# Tuning a minibinder against a DZIP3-like HEPN domain protein

The target is a DZIP3-like HEPN domain-containing protein from Malacalcyonacea, possibly just one domain of it.

Target sequence: MASSVLEGSEEKIYGFKLMRLIVDGGTEVLRNVFLTIHPGNLHAVLSTHHPTLYSLFKTKKIITQPQWDKLYPSPPTIPNIQEFDITLLVILLRNICGLSPPSTGWNAMPGSTDNSRQANIVRIKLFRNNFFGHVPGTNVSRLDFEVHWVEVGSTLRSLGINQVEIDRLKAEQCGEEEVDREKRME

Starting minibinder, 90 residues: MSKDAKLTQKEAEKLVDDFLKENGVKGWPDDLSDEQKDELLKKLVAAAGGDPNADLSNASVEEFIFLMNSAGADMDYDYMEKLWYSLQPR

Here is the predicted structure of the unmutated complex.
Amino acid sequence: MASSVLEGSEEKIYGFKLMRLIVDGGTEVLRNVFLTIHPGNLHAVLSTHHPTLYSLFKTKKIITQPQWDKLYPSPPTIPNIQEFDITLLVILLRNICGLSPPSTGWNAMPGSTDNSRQANIVRIKLFRNNFFGHVPGTNVSRLDFEVHWVEVGSTLRSLGINQVEIDRLKAEQCGEEEVDREKRME
Amino acid sequence: MSKDAKLTQKEAEKLVDDFLKENGVKGWPDDLSDEQKDELLKKLVAAAGGDPNADLSNASVEEFIFLMNSAGADMDYDYMEKLWYSLQPR
Repeated sequence: MASSVLEGSEEKIYGFKLMRLIVDGGTEVLRNVFLTIHPGNLHAVLSTHHPTLYSLFKTKKIITQPQWDKLYPSPPTIPNIQEFDITLLVILLRNICGLSPPSTGWNAMPGSTDNSRQANIVRIKLFRNNFFGHVPGTNVSRLDFEVHWVEVGSTLRSLGINQVEIDRLKAEQCGEEEVDREKRME
Repeated sequence: MSKDAKLTQKEAEKLVDDFLKENGVKGWPDDLSDEQKDELLKKLVAAAGGDPNADLSNASVEEFIFLMNSAGADMDYDYMEKLWYSLQPR
């Protein structure tokens, strides 16, 4: 009983930490890649690329209305890159940043030897999709956590995140850990 | 291992298609009213095994996807994300 409860709580903690690394770390590095390519005023960059993004919105239906509203909010609101999620950032990187797709394309896991910027962008999206999709729950075994942590961390480092920050996230105590533990004990 | 899925992607696609046919909706999602969007979202949540009356008005897409998976969905992330954004009220 107690051992089983502790394992469940630990596996939720590993899952939460992996989620934070993928989503928070992934969003940070993709934002930084975008800003490196387009260091100027975000509103001006989006205005320059409006015809491309409008086609993705109206014709191709790749950009949804809520995503469009983040790109082109009603004045006086200006777009804020801190509100862009991984999906929107990848759409921008693929379409207005002059990047060629990896040899495996934008939608398949790149080969292990392809360490290009574009390959690592694809890896981030696929890490998120694989973590959240298809399998109920977010419990992650200790062994799976260590393997995935290295894999995701390597991808983030290749895109410029500091290993010290990755290590800090791994060691950090989390308030959600305490809440989850208490709920499972009930 | 994981429990058997209560709602697969093919089943969700059929549920959506059936809903559109039953309500005479031709243009997905632009021709859905806010009331139809809410009704369809509730049907999807219930089919996945979740609580259709859960208040999702302030949820993020990740929270929605987490709830669906926890309830019993087994669908691609990109599909669930598209459903979520398509069914948000105007």

The site has two main parts: a largely helical stretch carrying target K125, R128, N129, F132 and G133, and a mostly polar patch around target K61, T64, P66, D85 and T87. The binder meets them chiefly through helices 3 and 4. Every structure and outcome here is computed, and none comes from measurement.

Each mutant is made from the best design so far and compared with it. All mutated positions belong to the binder.

## Helix 4 and the surface around target F132

Are D to Y at position 74 and Y to W at position 77 likely to strengthen binding?

Result: No, they are predicted to weaken it, and the starting design stays. Binder D74 hydrogen-bonds to target H134, while binder Y77 rests against target R128, N129 and F132. The mutant cannot be placed reliably, so the lost aspartate and the bulkier ring are both possible causes.

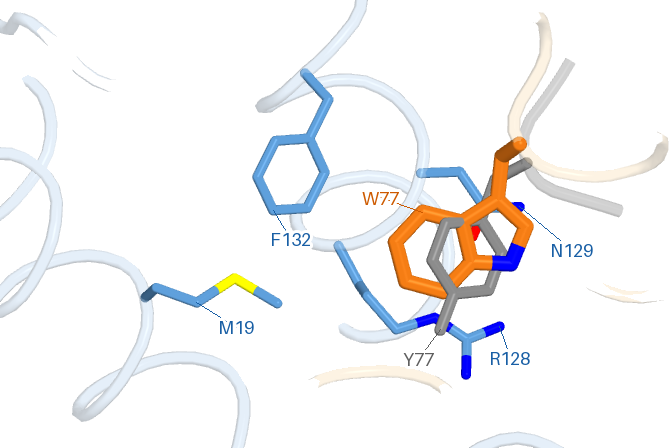
Y to W at position 77, with the old side chain gray, the new one orange, and target M19, R128, N129 and F132 blue. Throughout, dashed lines are the polar contacts of just the one model drawn; the text counts only contacts that most of the models share.

What is the impact of Y to F at position 77 and S to E at position 86 on binding strength?

Result: Predicted strength increases, making this the best design so far. Binder F77 keeps the contacts with target R128, N129 and F132, suggesting that the hydroxyl is dispensable. Position 86 has no steady contact either way. Binder E62 trades its closeness to the like-charged target D85 for contact with target F132, while binder D74 lets go of target H134. Neither mutation can be credited alone.

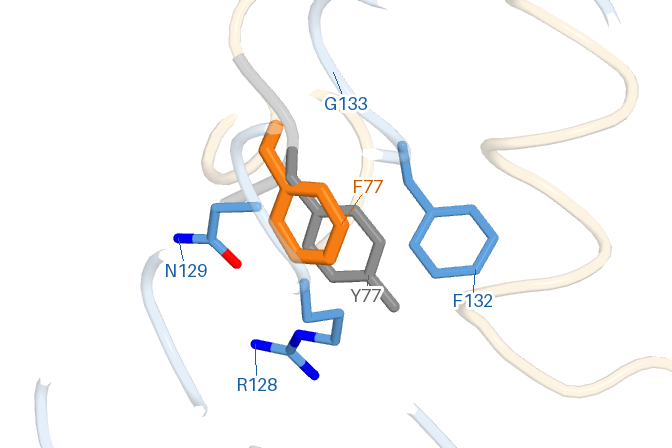
Y to F at position 77, beside target R128, N129, F132 and G133.

With F to E at position 77 and R to Y at position 90, does the binder hold on as well as before?

Result: No, it is predicted to hold on far less well, and no dependable binding pose emerges. Binder R90 only grazes target D69, so the likelier cause is putting a carboxylate where a ring lies against target F132.

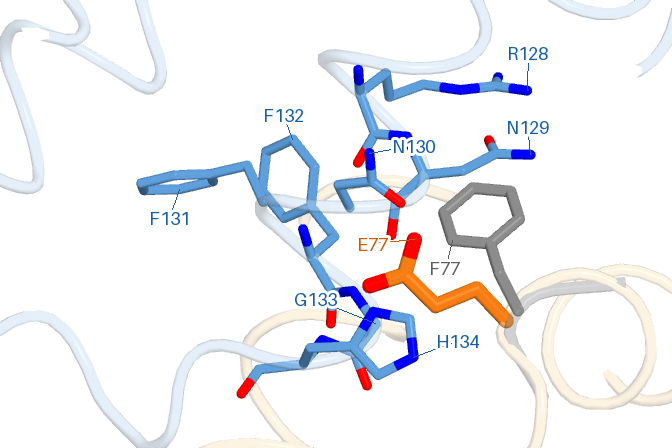
F to E at position 77, overlaid on the earlier pose, with target R128 through H134.

Would the binder bind better or worse after F to A at position 66 and F to P at position 77?

Result: Far worse, by prediction, with no clear placement on the target. Binder F66 contacts target F132, G137 and T138, so this mutant removes two rings that meet target F132. Proline may also disturb helix 4.

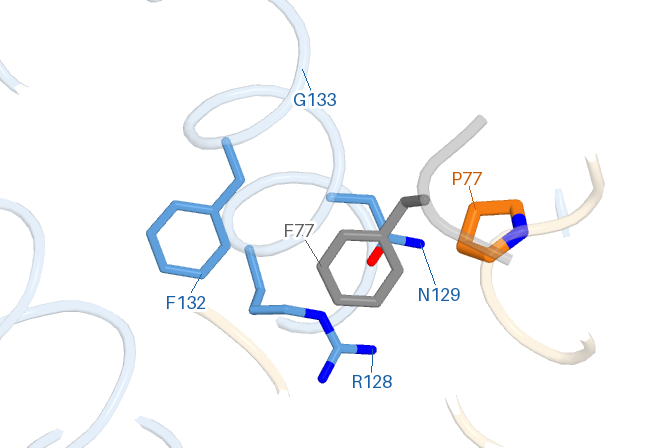
F to P at position 77, near target R128, N129, F132 and G133.

Are M to S at position 75 and Y to K at position 85 likely to strengthen binding?

Result: No, they are predicted to be about neutral, and are not kept. Position 75 only brushes the target either way. Binder Y85 lies against target T64 and Q67 and hydrogen-bonds to target D85, whereas lysine makes only glancing contacts. The tyrosine's contacts therefore seem dispensable in this design.

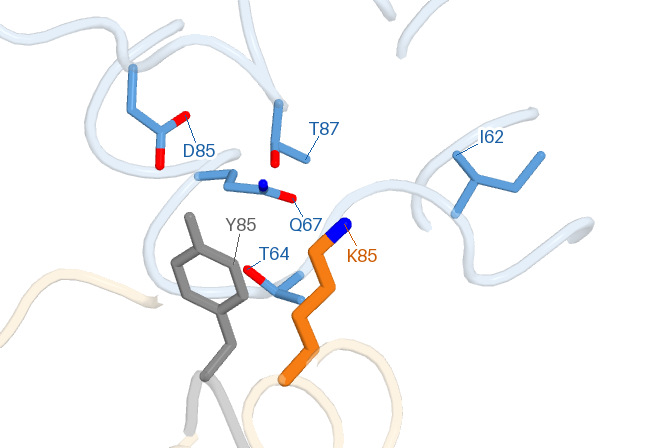
Y to K at position 85, among target I62, T64, Q67, D85 and T87.

How do F to T at position 66 and F to H at position 77 affect binding strength?

Result: Computed strength falls sharply, and the pose becomes uncertain. Both phenylalanines touching target F132 give way to more polar residues. Histidine keeps a flat ring, but the pair may offer too little nonpolar surface.

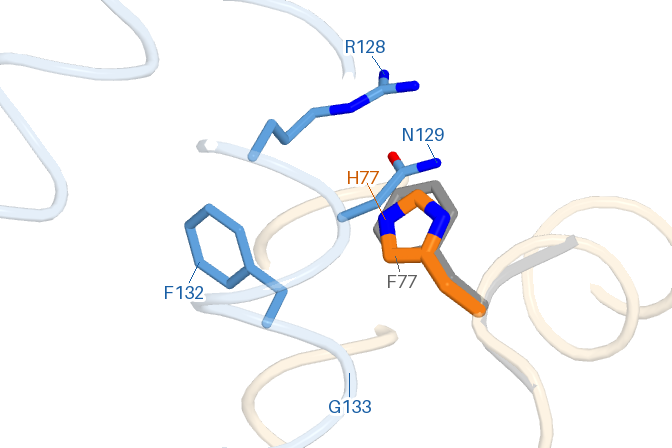
F to H at position 77, overlaid on the earlier pose, with target R128, N129, F132 and G133.

## Across the site, from target R128 to K61

With W to S at position 28, E to Y at position 62 and K to W at position 82, does the binder still hold on as well?

Result: Yes, and far better in the prediction, so this becomes the best design so far. Binder Y62 replaces a salt bridge to target R128 with a hydrogen bond, and lies against that arginine and target F132. Binder W82, unlike the lysine, engages the target, resting on T64 and hydrogen-bonding to the backbone of K61. Binder S28 just brushes target K61.

The pose also shifts. Binder D78 gains a salt bridge to target K125, binder E81 loses one to target R128 and nears target D85, and binder I65 and F66 ease off target F132. The new aromatic contacts plausibly outweigh the losses, though no mutation is tested alone.

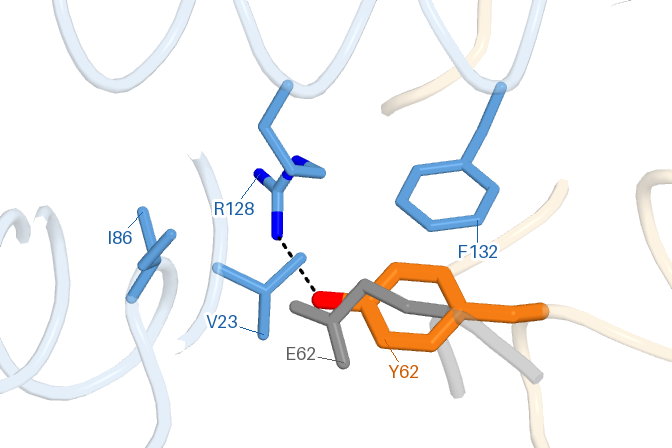
E to Y at position 62, with target V23, I86, R128 and F132.

Is binding better or worse after F to I at position 77, E to F at position 81 and Y to L at position 85?

Result: Far worse, as modelled, and without a trustworthy pose. The mutations remove the ring at 77, the carboxylate that hydrogen-bonds to target T87, and the ring against target T64 and P66. Any relief of repulsion from target D85 apparently fails to compensate.

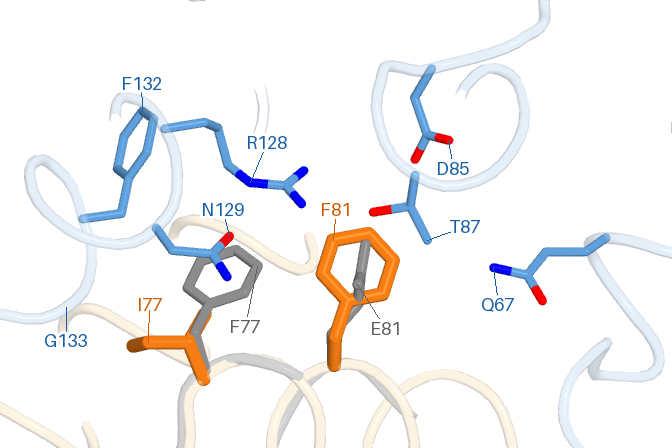
F to I at position 77 and E to F at position 81, overlaid on the earlier pose, near target D85, T87, R128 and F132.

Are E to K at position 63, D to Y at position 78 and E to L at position 86 likely to strengthen binding?

Result: No, they are expected to weaken it greatly, and the mutant finds no convincing pose. Binder E63 and E86 are at the margins, but binder D78 forms a salt bridge with target K125 and a hydrogen bond with target N129. Tyrosine cannot supply that charge, which may contribute.

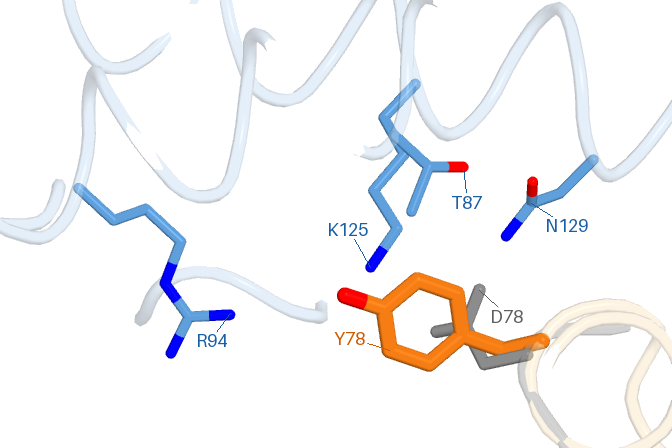
D to Y at position 78, overlaid on the earlier pose, with target T87, R94, K125 and N129.

What do F to M at position 77 and R to E at position 90 do to binding strength?

Result: Predicted strength decreases. The binder adopts a different pose, with its M77 against target N107, K125 and L126 instead of R128, N129 and F132. Position 90 loses a faint contact with target Q65. A flexible chain may locate the binder less well than a phenyl ring.

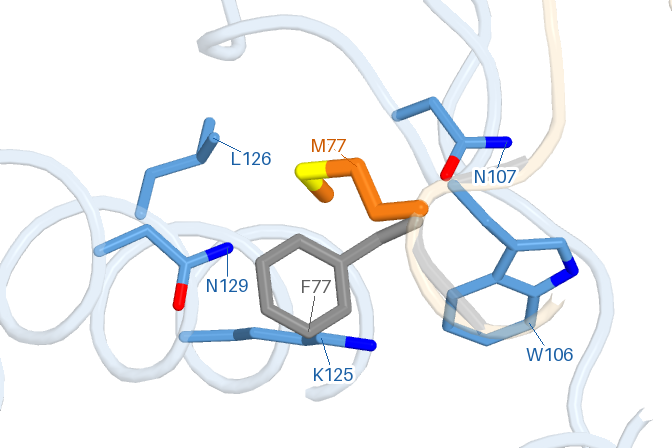
F to M at position 77, with the old binder overlaid on the new pose, near target W106, N107, K125, L126 and N129.

## The polar patch around target T64, Q65 and T87

With D to E at position 30 and R to N at position 90, does the binder keep its hold?

Result: No, it is predicted to hold on less well. The longer binder E30 settles against target Q65, while position 90 loses its light touch there. Binder E81 also gains a salt bridge to target R128, so the contacts do not readily explain the decline.

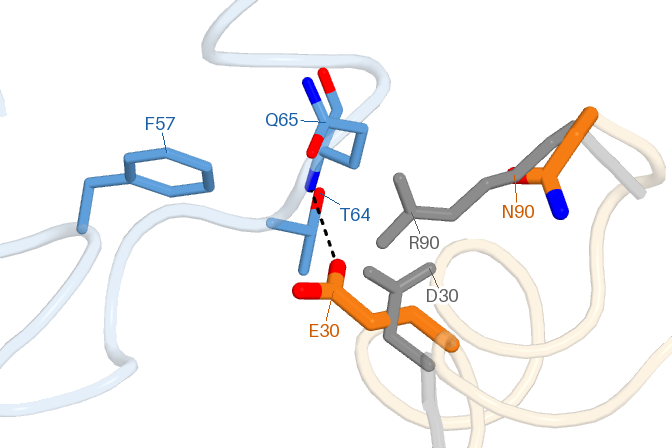
D to E at position 30 and R to N at position 90, with target F57, T64 and Q65.

Would binding be better or worse after E to D at position 63, E to D at position 81 and E to L at position 86?

Result: Far worse, according to the prediction. Binder D81 keeps the hydrogen bond to target T87 and stays near target D85, binder L86 rests on target T64, and position 63 loses only a marginal contact. Binder Y62 and R90 even gain contacts, leaving the large drop unexplained.

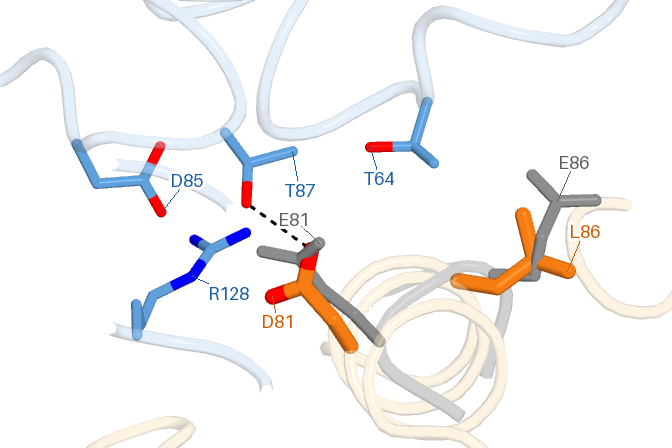
E to D at position 81 and E to L at position 86, with target T64, D85, T87 and R128.

## Helices 3 and 4 and the binder's loops

Are F to I at position 66 and Y to D at position 79 likely to strengthen binding?

Result: Yes, stronger binding is predicted, and this becomes the best design so far. Binder F66 has no steady contact in the current pose, whereas the branched, nonpolar I66 fits against target F132. Binder R90 gains a hydrogen bond to target Q65. Position 79 stays out of steady contact, but could contribute indirectly.

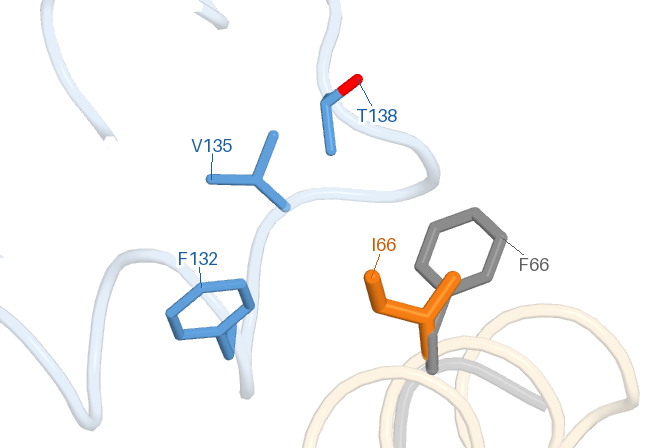
F to I at position 66, beside target F132, V135 and T138.

What is the impact of S to F at position 28 and W to F at position 82?

Result: Computed binding strength decreases. Binder F82 still rests on target T64 but lacks the indole NH that can bond to the backbone of target K61, a plausible cause. Position 28 remains marginal. A new salt bridge from binder D30 to target K58 and contact between binder E86 and target T64 do not make up the difference.

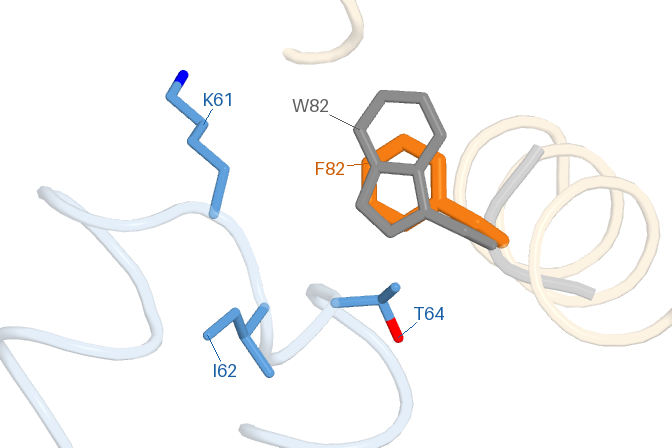
W to F at position 82, with target K61, I62 and T64.

With N to E at position 69, F to N at position 77 and W to H at position 82, does the binder hold on as well?

Result: No, its predicted hold is far weaker, and its placement is unreliable. Binder N69 hydrogen-bonds to the backbone of target F132 and G133, and glutamate cannot donate such bonds. The large rings at 77 and 82 go too, so the cause cannot be isolated.

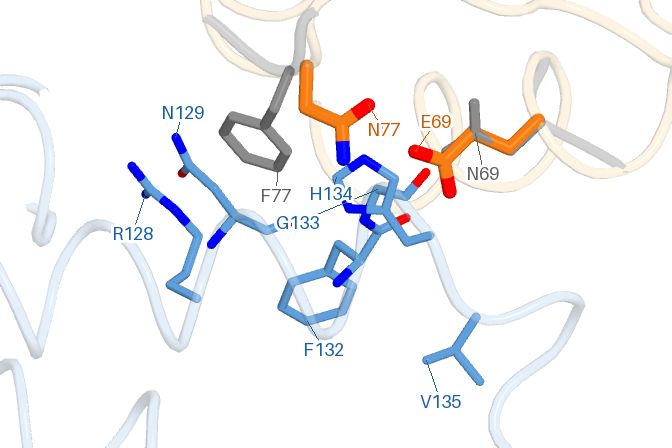
F to N at position 77 and N to E at position 69, overlaid on the earlier pose, near target R128, N129, F132 and G133.

Would the binder bind better or worse after A to V at position 54 and D to R at position 79?

Result: Far worse, as computed. Neither position steadily contacts the target before or after, so the contacts offer no explanation. Effects on the binder's fold or charge are possible.

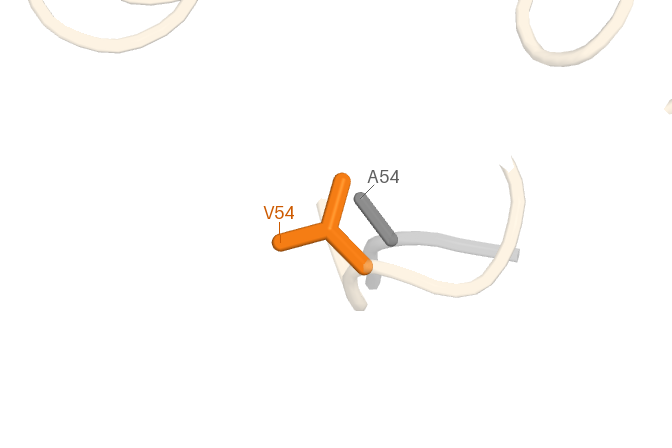
A to V at position 54, with no target residue close enough to draw.

Are Y to F at position 62 and I to R at position 65 likely to strengthen binding?

Result: No, they are predicted to weaken it greatly, leaving no credible pose. Binder Y62 lies against target R128 and F132, and binder I65 skims the latter. A new arginine might crowd this spot or repel target R128, although the lost hydroxyl could also matter.

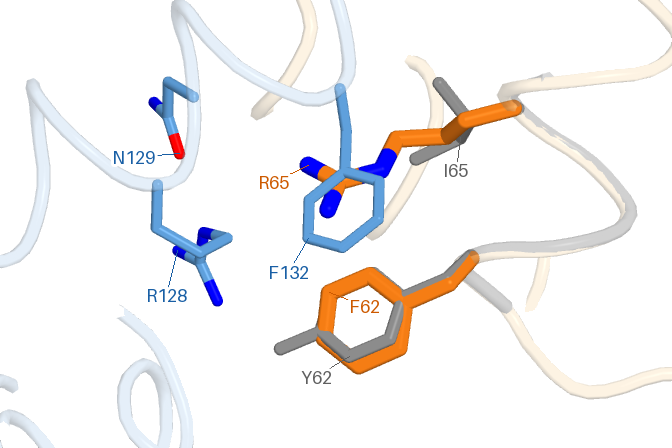
Y to F at position 62 and I to R at position 65, overlaid on the earlier pose, with target R128, N129 and F132.

How do D to I at position 30, N to D at position 69 and W to E at position 82 affect binding strength?

Result: Predicted strength drops steeply. Binder D69 contacts target H134 and the backbone of V135, giving up the bonds to target F132 and G133. Binder E82 loses the tryptophan's contacts, and binder R90 loses its bond to target Q65. Position 30 stays marginal, making the other two mutations likelier causes.

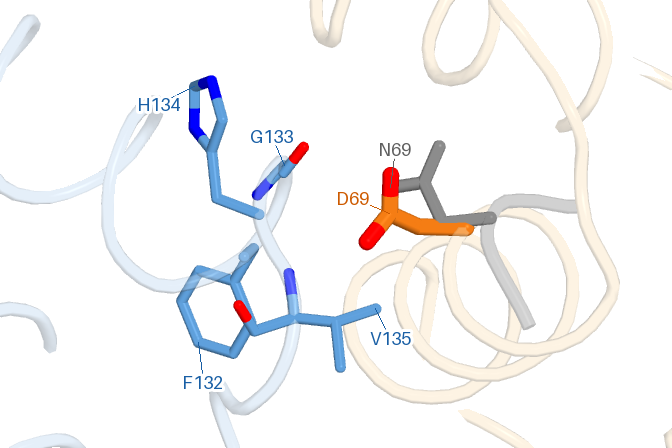
N to D at position 69, with target F132, G133, H134 and V135.

## The whole interface

The best design overall is predicted to bind far better than the start. It carries W to S at position 28, E to Y at 62, F to I at 66, Y to F at 77, Y to D at 79, K to W at 82 and S to E at 86.

Final sequence: MSKDAKLTQKEAEKLVDDFLKENGVKGSPDDLSDEQKDELLKKLVAAAGGDPNADLSNASVYEFIILMNSAGADMDFDDMEWLWYELQPR

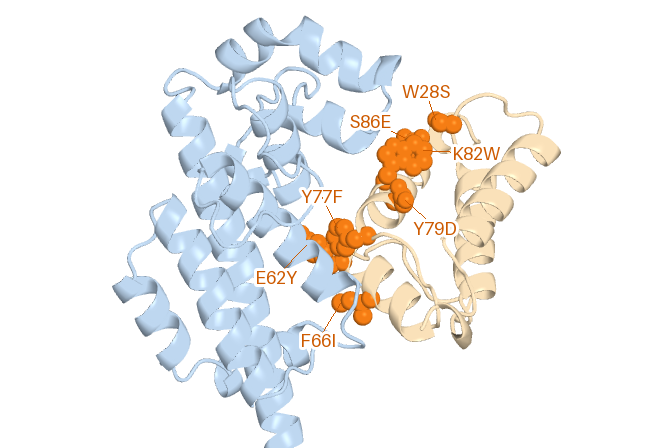
The final complex, with the target pale blue, the binder pale orange and side chains that differ from the start as orange spheres.

What does this target want from a binder?

Because mutations come in groups, each preference is an inference. The predictions favor covering target F132 with phenylalanine at binder position 77, tyrosine at 62 and isoleucine at 66. Around these, they favor asparagine at 69 to bond to the target backbone, aspartate at 78 for target K125 and N129, and tryptophan at 82 for target T64 and the K61 backbone. Binder E81, Y85, Q88 and R90 complete the interface along target T87, T64, P66 and Q65, with position 85 appearing tolerant in an earlier design.

The predictions disfavor mutants that swap the phenyl ring at 77 for a polar or aliphatic residue, remove the hydrogen-bond donors at 69 or 82, drop the charge at 78, or put arginine at 65 or 79. Added contacts alone do not guarantee stronger predicted binding.